# Designing a minibinder against a DUF2480 family protein

The target is a DUF2480 family protein from the FCB group, or possibly one domain of it.

Target sequence: MSKEIVNRVANSKLITIDLSDYAPKENILIFDVKDLLFEGIILKEKDFRSCLKGFDFSRYKGGTVALYCSAEAVIPMWAYMLVSSYLIPICSNLYFGTKEEVFQKILLKNIFDIDSKRFKEKKVIVKGCSNIPLSESLYVAITQKLQNSVSSLMFGEACSAVPVYKKKK

Starting binder: MDRERAQRRARRILRLLPKDVTFVRIERQRRGGEPYYQVVFKEEDGYYDYAEVEPDLLEEFFELFPERNQ

This is the structural model for those sequences.
């Protein structure tokens, strides 16, 4: 009786990780360079610089910003640097990419920032189901981050886990 | 992009460029292994204008560049 109860309690101490818990909590704001192009097609340096000098950046204050260009146009690298120079003192975080790309970049960064010592010698299950799309790179990253710390790594749910890695001896 | 769409884009660029720009250079760049080209023009006041022209249309573009205002 007590051995079975203790075994159930010990097994319930499995650590389950939902990768969606590492997603950014805040909305990602967009700065689209297309809006600064002449007719959406030509970058005119003089007009580009003038527009940025007069631009109201207040909506980006303290935010996470995705910087990209949605136009079918080649944007010189200095132009991205110039936009960045205006955004950096105002926003909390700045990334290049679409909103979706930036969302995945932040998620990946948060996984790599995990303190793997918290999982030392633990049995860990990475959940297979999530409310948000999770790319393959995130599952590779959590494996890379934790494999050398855990006693075992599994995928799915506690009652139907798929084994991935088990520490030998 | 199909060729007709790319040709219309190139001709739109020719129309939109200021009359007094001079050609400076073409910069070949790569994005994820795909080449793309910046065509760089200089305005009379020293500022630069940047546009993209499809690689296979560059010859046609520069044949039309001197005559774009006729």
């Amino acid at each position: 009786m007590s051995k079975e109860i203790v075994n159930r309690v010990a097994n319930s101490k499995l650590i389950t990780i939902d990768l969606s818990d590492y997603a950014p909590k805040e909305n990602i704001l967009i700065f689209d360079v297309k809006d600064l192009l002449f007719e959406g097609i030509i970058l005119k340096e003089k007009d580009f610089r003038s527009c940025l000098k007069g631009f109201d950046f207040s909506r980006y204050k303290g935010g996470t910003v995705a910087l990209y260009c949605s136009a079918e146009a080649v944007i010189p690298m200095w132009a991205y640097m110039l936009v960045s120079s205006y955004l950096i003192p105002i926003c909390s975080n700045l990334y290049f990419g679409t909103k979706e790309e930036v969302f995945q970049k932040i998620l990946l960064k948060n996984i790599f920032d995990i303190d793997s010592k918290r999982f030392k010698e633990k049995k860990v299950i990475v959940k297979g189901c999530s409310n948000i799309p999770l790319s393959e790179s995130l599952y590779v990253a959590i494996t890379q981050k934790l494999q050398n710390s855990v006693s075992s790594l599994m995928f799915g749910e506690a009652c139907s886990a798929v084994p991935v890695y088990k520490k030998k001896k | 992009m199909d060729r007709e769409r790319a040709q219309r884009r190139a001709r739109r660029i020719l129309r939109l460029l200021p009359k007094d720009v001079t050609f400076v250079r073409i910069e070949r760049q790569r994005r994820g292994g795909e080449p793309y080209y910046q065509v760089v023009f200089k305005e009379e006041d020293g500022y630069y204008d940047y546009a993209e022209v499809e690689p296979d249309l560059l010859e046609e573009f520069f044949e039309l560049f001197p005559e774009r205002n006729q």

All structures and binding outcomes here are computed predictions, not measurements.

## 1. p.Met1Arg + p.Asp49Leu

With p.Met1Arg + p.Asp49Leu, the binder ends up binding better in the prediction. On the binder's third strand, Asp49 lies against target Lys44, whereas Leu49 also reaches target Ile42, a nonpolar partner that plausibly suits leucine. At the binder's N-terminus, Met1 only grazes target Glu72, and Arg1 makes no lasting contact. Neither replacement is tested alone. This candidate becomes the template for further changes.

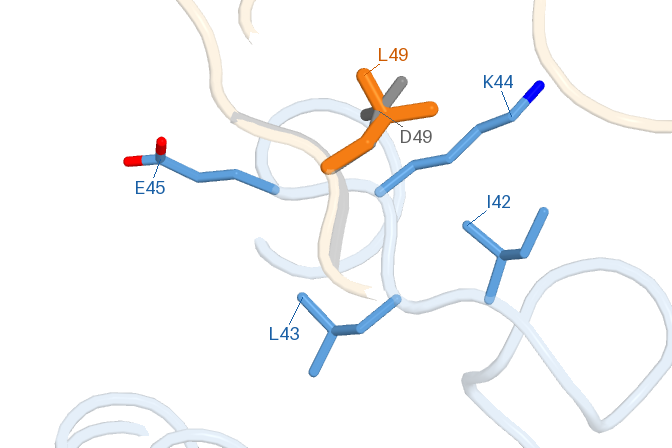
Close-up of p.Asp49Leu with target Ile42, Leu43, Lys44 and Glu45, showing the old side chain in gray, the new in orange and the target in blue. Dashes in these pictures mark polar contacts in a single prediction; the text follows the consensus of the predictions, so the two can differ.

## 2. p.Leu16Phe + p.Gln38Glu + p.Leu49His

Were the binder to take on p.Leu16Phe + p.Gln38Glu + p.Leu49His, the predicted result would be a large loss of binding. No reliable complex emerges, so the new contacts are unknown. In the template, Leu16 on the first helix meets target Phe38 and Glu39, while Gln38 on the second strand touches target Pro76 and hydrogen-bonds to the target's Val74 backbone. Added bulk at 16, charge at 38 or polarity at 49 could each disturb these largely nonpolar sites. The template stays.

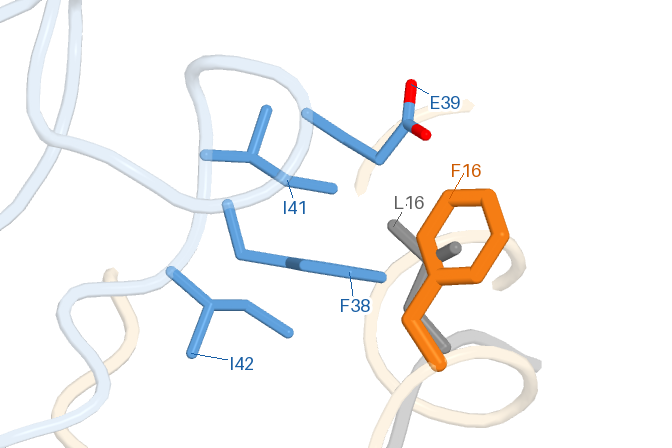
Close-up of p.Leu16Phe with target Phe38, Glu39, Ile41 and Ile42.

## 3. p.Arg5Tyr + p.Arg31Tyr

Swap in p.Arg5Tyr + p.Arg31Tyr and the binder is predicted to bind much like the template. On the first helix, Tyr5 trades a salt bridge with target Glu72 for a hydrogen bond and packing with the same residue. On the first strand, Tyr31 gives up a hydrogen bond to the target's Ala73 backbone and meets target Met77. The exchanges may offset each other, and neither is kept.

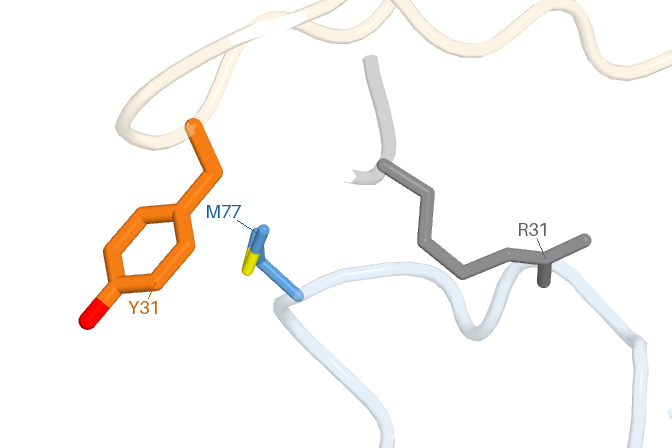
Close-up of p.Arg31Tyr with target Met77, the old binder superimposed on the new pose.

## 4. p.Gln38Leu + p.Glu52Met

There is reason to expect that p.Gln38Leu + p.Glu52Met makes binding stronger. Both old side chains hydrogen-bond to the target's Val74 backbone. Without those bonds, binder Leu38 rests against target Ile75 and Pro76, and Met52 on the third strand preserves contact with target Ala73 and Val74. This hydrophobic loop appears to reward nonpolar cover over polar bonds, though the credit cannot be divided. Both replacements enter the template.

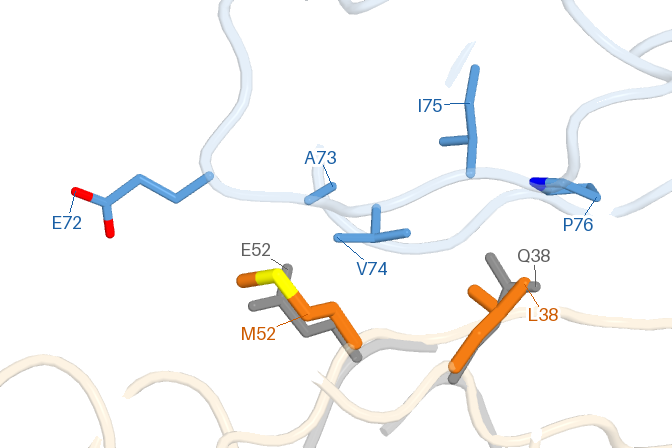
Close-up of p.Gln38Leu + p.Glu52Met with target Glu72, Ala73, Val74, Ile75 and Pro76.

## 5. p.Pro18Gln + p.Tyr50Met

If the binder takes on p.Pro18Gln + p.Tyr50Met, its predicted engagement with the target is severely impaired. The complex cannot be modelled with confidence. In the template, loop residue Pro18 merely brushes target Lys44. Tyr50, on the third strand, pairs its backbone with target Leu43, nestles against target Leu43, Pro76 and Trp78, and hydrogen-bonds to that tryptophan. Losing its ring and hydroxyl is the likelier cause, although the proline may also matter. The template is unchanged.

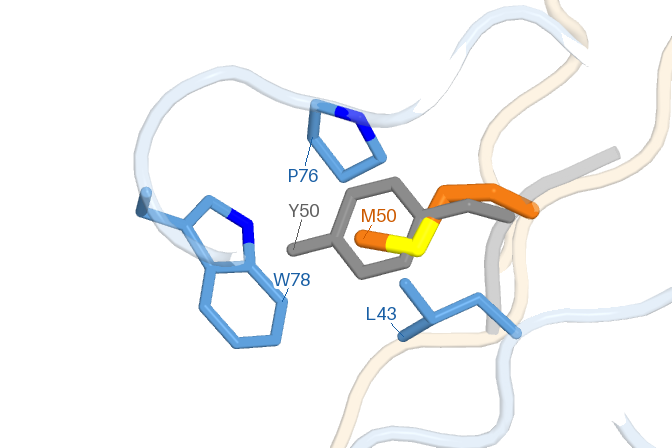
Close-up of p.Tyr50Met with target Leu43, Pro76 and Trp78.

## 6. p.Tyr48Arg + p.Pro66Arg

Predicted binding, given p.Tyr48Arg + p.Pro66Arg, stays level. Arg48 on the third strand keeps the tyrosine's backbone hydrogen bonds with target Glu45 and adds a salt bridge to it. That bridge may contribute little because water competes for both charges. Binder loop position 66 stays clear of the target with either residue. Neither is adopted.

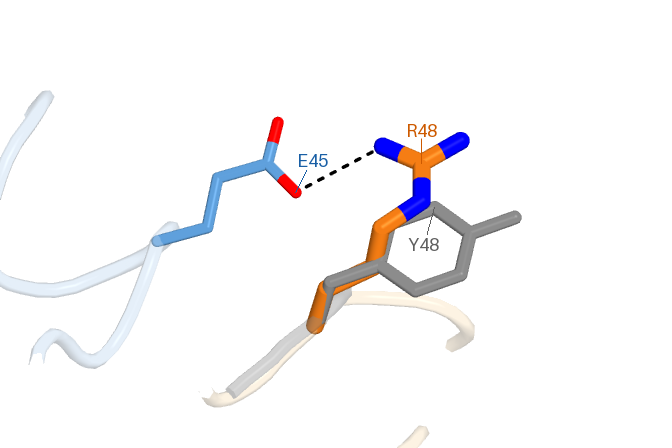
Close-up of p.Tyr48Arg with target Glu45.

## 7. p.Arg9His + p.Arg31Lys + p.Tyr36Lys

With p.Arg9His + p.Arg31Lys + p.Tyr36Lys, the binder ends up with better predicted binding. His9 on the first helix still touches target Ile41 but loses the arginine's salt bridge with target Glu72. Lys31 retains a hydrogen bond to the target's Ala71 backbone, and both it and second-strand Lys36 lie against target Val74, as their predecessors do. Binder Gln29 gains a hydrogen bond to the target's Ile75 backbone. These small shifts do not clearly explain the gain. All three replacements join the template.

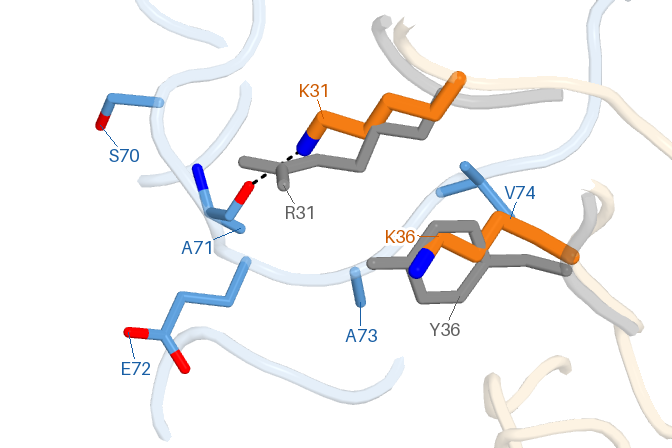
Close-up of p.Arg31Lys + p.Tyr36Lys with target Ser70, Ala71, Glu72, Ala73 and Val74.

## 8. p.Tyr47Asn + p.Tyr48Arg

Were the binder to adopt p.Tyr47Asn + p.Tyr48Arg, the expected result would be little change in binding. On the third strand, Tyr47 leans on target Glu45 and Lys46; Asn47 still touches Lys46 and hydrogen-bonds to the backbone of both. Binder Arg48 again forms a salt bridge with target Glu45. This charged stretch seems to accept aromatic and polar neighbors alike. The template stands.

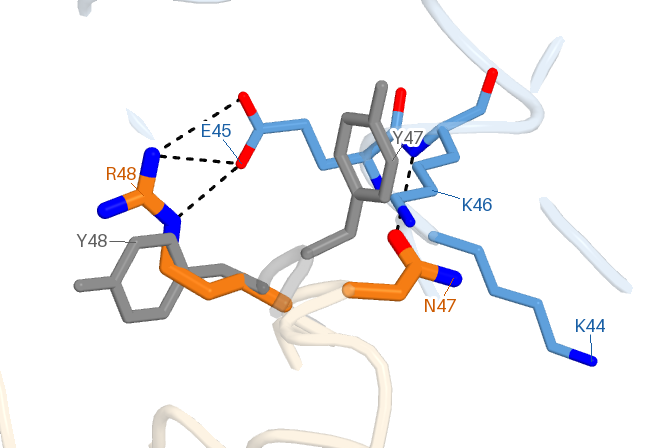
Close-up of p.Tyr47Asn + p.Tyr48Arg with target Lys44, Glu45 and Lys46.

## 9. p.Lys19Pro + p.Gln29Ala

Swap in p.Lys19Pro + p.Gln29Ala and modelled binding is about the same as the template's. Binder loop position 19 has no persistent contact before or after. On the first strand, Ala29 still touches target Val74 but cannot hydrogen-bond to the target's Ile75 backbone. That bond appears dispensable, perhaps offset by new ones from binder His9 to target Glu72 and binder Lys31 to the target's Cys69 backbone. Neither replacement is retained.

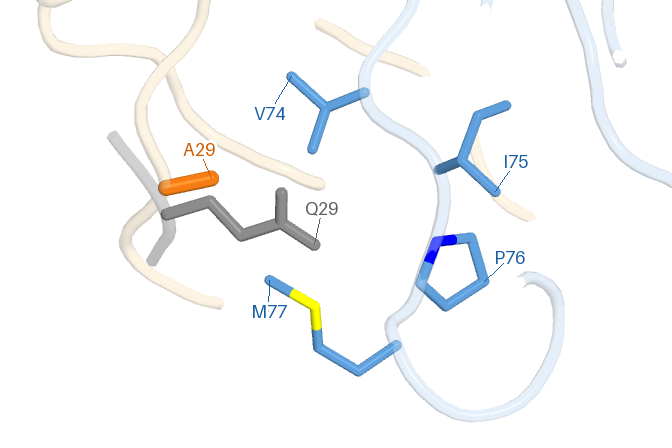
Close-up of p.Gln29Ala with target Val74, Ile75, Pro76 and Met77.

## 10. p.Gln29Ala + p.Tyr47Asn + p.Tyr48Arg

The expectation is that p.Gln29Ala + p.Tyr47Asn + p.Tyr48Arg makes binding neither stronger nor weaker. Binder Asn47 and Arg48 engage target Glu45 and Lys46 as in candidate 8, and Ala29 again drops the bond to target Ile75. Since only Ala29 separates the two candidates, the glutamine seems to add little. The template stays.

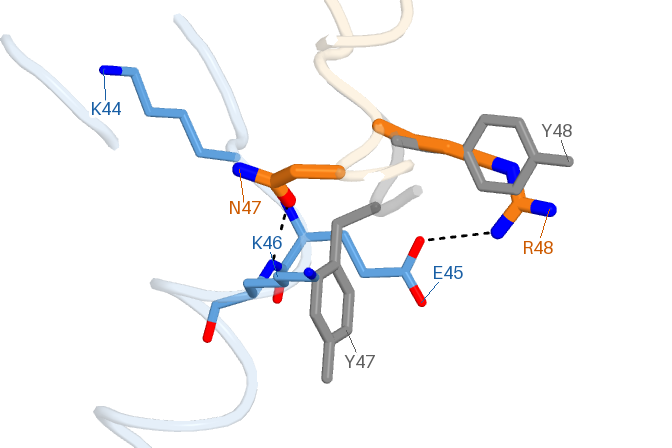
Close-up of p.Tyr47Asn + p.Tyr48Arg with target Lys44, Glu45 and Lys46.

## 11. p.Arg5Glu + p.Lys31Arg + p.Tyr47Asn

If the binder takes on p.Arg5Glu + p.Lys31Arg + p.Tyr47Asn, its predicted engagement is preserved. Charge reversal at binder position 5 removes the salt bridge with target Glu72, suggesting that this pairing is not essential. Binder Arg31 hydrogen-bonds to the target backbone at Ala73 instead of Ala71. Binder Asn47 repeats its backbone bonds and also reaches target Asp47, while binder Asp45 loses its salt bridge with target Lys46. None is carried forward.

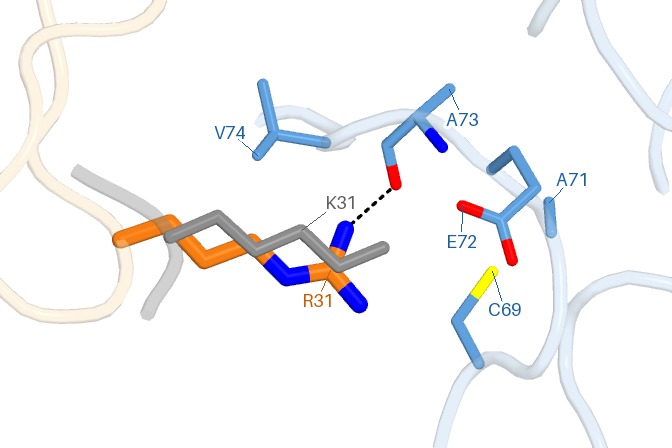
Close-up of p.Lys31Arg with target Cys69, Ala71, Glu72, Ala73 and Val74.

## 12. p.Arg5Glu + p.Ile13Met + p.Tyr48Trp

Given p.Arg5Glu + p.Ile13Met + p.Tyr48Trp, computed binding holds level. Binder Glu5 again lets go of target Glu72. On the first helix, Ile13 touches target Ile41 and Ile42, but Met13 reaches only Ile41. Binder Trp48 keeps the backbone bonds with target Glu45 and lays its side chain against it, possibly compensating. The template is unchanged.

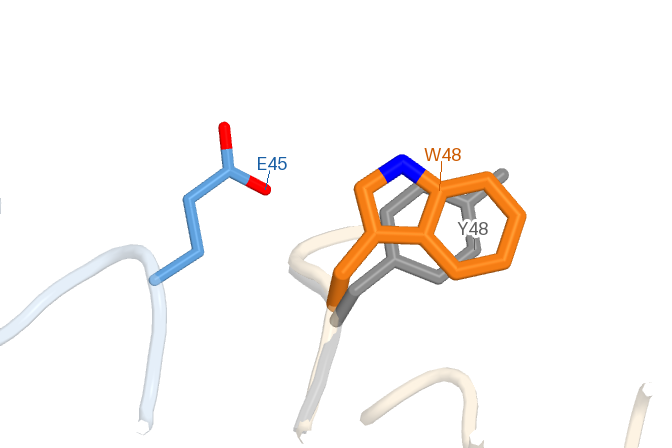
Close-up of p.Tyr48Trp with target Glu45.

## 13. p.Gln29Tyr + p.Leu38Tyr

As for p.Gln29Tyr + p.Leu38Tyr, the binder ends up binding far worse in the prediction. Binder Tyr29 loses the glutamine's contacts with target Val74 and Ile75. Binder Tyr38 touches target Val74 and Pro76 but, unlike leucine, misses Ile75. Binder Ile13 also parts from target Ile41 and Ile42. Because alanine is tolerated at 29, excess bulk from one or both rings is a likelier cause than the lost glutamine. Both are discarded.

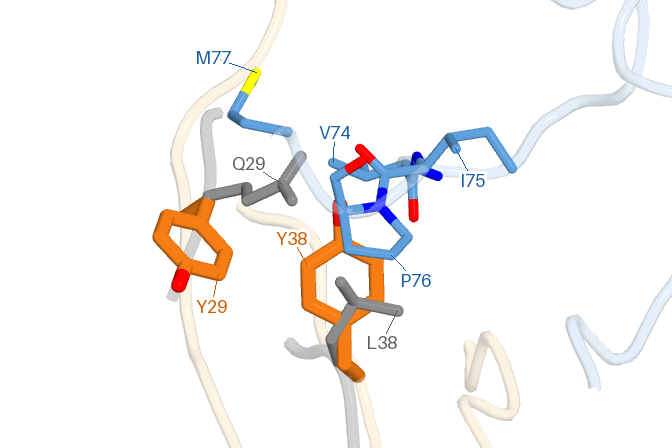
Close-up of p.Gln29Tyr + p.Leu38Tyr with target Val74, Ile75, Pro76 and Met77.

## 14. p.Leu16Gly + p.Leu38Asn

Were the binder to take on p.Leu16Gly + p.Leu38Asn, the predicted result would be a loss of binding. Binder Leu16 covers target Phe38, Glu39, Ile41 and Ile42, whereas Gly16 offers only a backbone hydrogen bond to target Lys44. Binder Asn38 exchanges packing along target Val74 to Pro76 for a bond to the Val74 backbone. The new polar bonds probably cannot repay the lost hydrophobic contact. The template keeps both leucines.

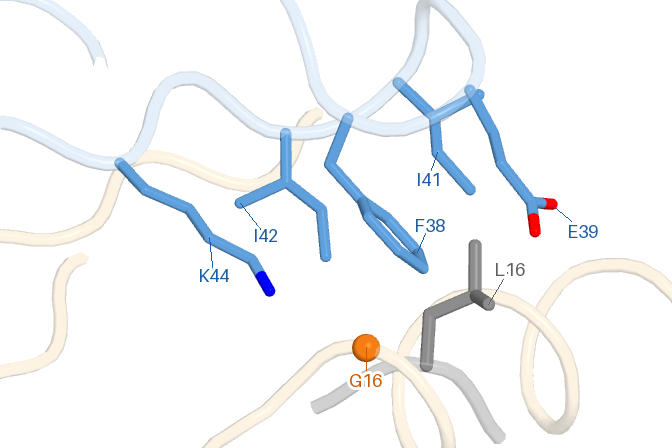
Close-up of p.Leu16Gly with target Phe38, Glu39, Ile41, Ile42 and Lys44.

## 15. p.Tyr47Asn + p.Pro66Glu

Swap in p.Tyr47Asn + p.Pro66Glu and the binder is expected to roughly match the template. Binder Asn47 again trades the ring's contact with target Glu45 for hydrogen bonds to target Glu45, Lys46 and Asp47, apparently an even exchange. Binder Glu66, like the proline, stays off the target. Neither is kept.

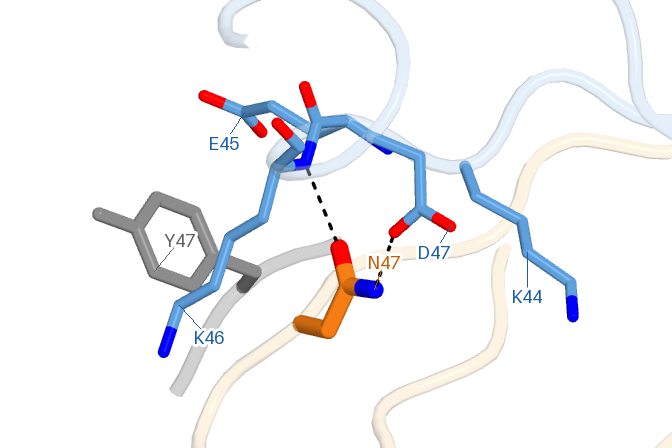
Close-up of p.Tyr47Asn with target Lys44, Glu45, Lys46 and Asp47.

## 16. p.Tyr48His + p.Met52Leu

There is reason to expect that p.Tyr48His + p.Met52Leu makes binding weaker. Binder His48 keeps the backbone bonds with target Glu45 and adds a side-chain hydrogen bond. Binder Leu52 touches target Ala73 and Val74, as methionine does, so local contacts do not explain the decline. However, binder Ile13 separates from target Ile41 and Ile42. As position 48 tolerates arginine and tryptophan, the branched leucine may be shifting the fit, but this is not isolated. The template stands.

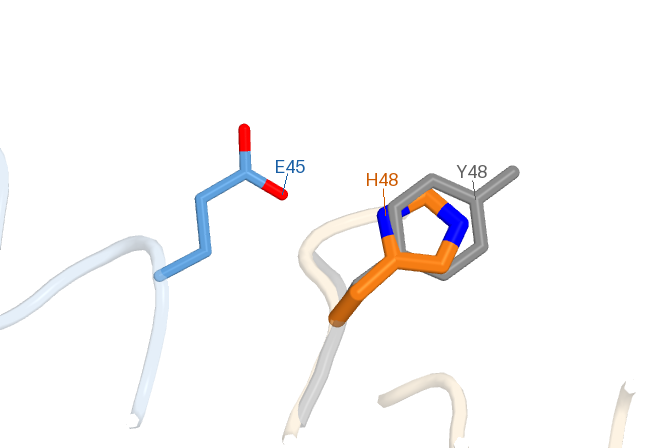
Close-up of p.Tyr48His with target Glu45.

## 17. p.Tyr37Lys + p.Tyr47Asn

If the binder takes on p.Tyr37Lys + p.Tyr47Asn, its modelled engagement is preserved. Position 37 on the second strand makes no sustained contact as either residue. Binder Asn47 forms the same hydrogen bonds as in candidate 15, again without evident benefit over tyrosine. Neither is adopted.

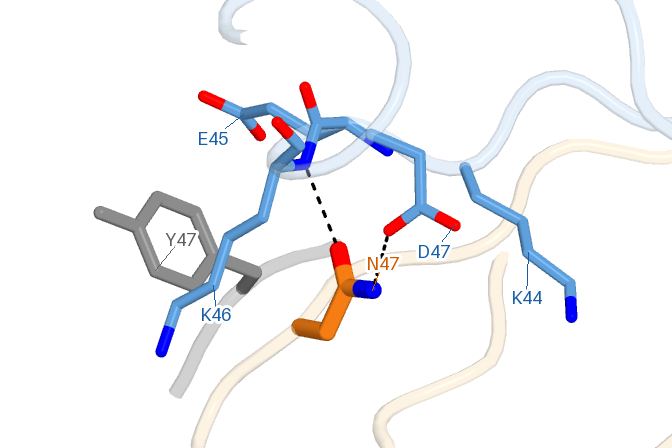
Close-up of p.Tyr47Asn with target Lys44, Glu45, Lys46 and Asp47.

## What the predictions favor

Candidate 7 is the best overall, with a confidently modelled interface and far better predicted binding than the starting binder. It carries p.Met1Arg + p.Arg9His + p.Arg31Lys + p.Tyr36Lys + p.Gln38Leu + p.Asp49Leu + p.Glu52Met.

Final binder: RDRERAQRHARRILRLLPKDVTFVRIERQRKGGEPKYLVVFKEEDGYYLYAMVEPDLLEEFFELFPERNQ

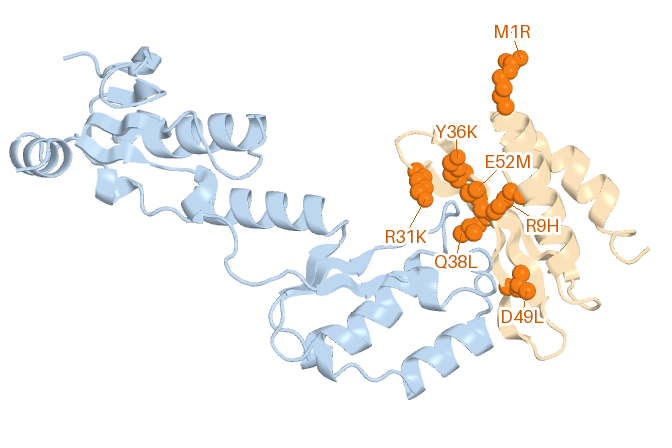
The whole final complex, with the target in pale blue, the binder in pale orange and side chains that differ from the start as orange spheres.

The predictions favor a binder that pairs its third strand with the target backbone at Leu43 and Glu45 and covers two hydrophobic patches, though grouped replacements leave individual roles inferred. At target Phe38, Ile41 and Ile42, they favor aliphatic side chains: binder Ile13, Leu16 and Leu49. At target Ala73 to Pro76, they favor binder Leu38 and Met52, flanked by Lys31 and Lys36. Binder Tyr50 lies between the patches, offering a ring and a hydrogen bond to target Trp78.

Binder positions 5, 47 and 48 accept varied side chains, and additional polar bonds at the latter two bring no predicted gain. The changes to avoid are those seen in candidates with weaker predicted binding: aromatic bulk at binder positions 16, 29 or 38, glycine at 16, polar residues in place of Leu38 or Leu49, loss of Tyr50 and, more tentatively, leucine at 52.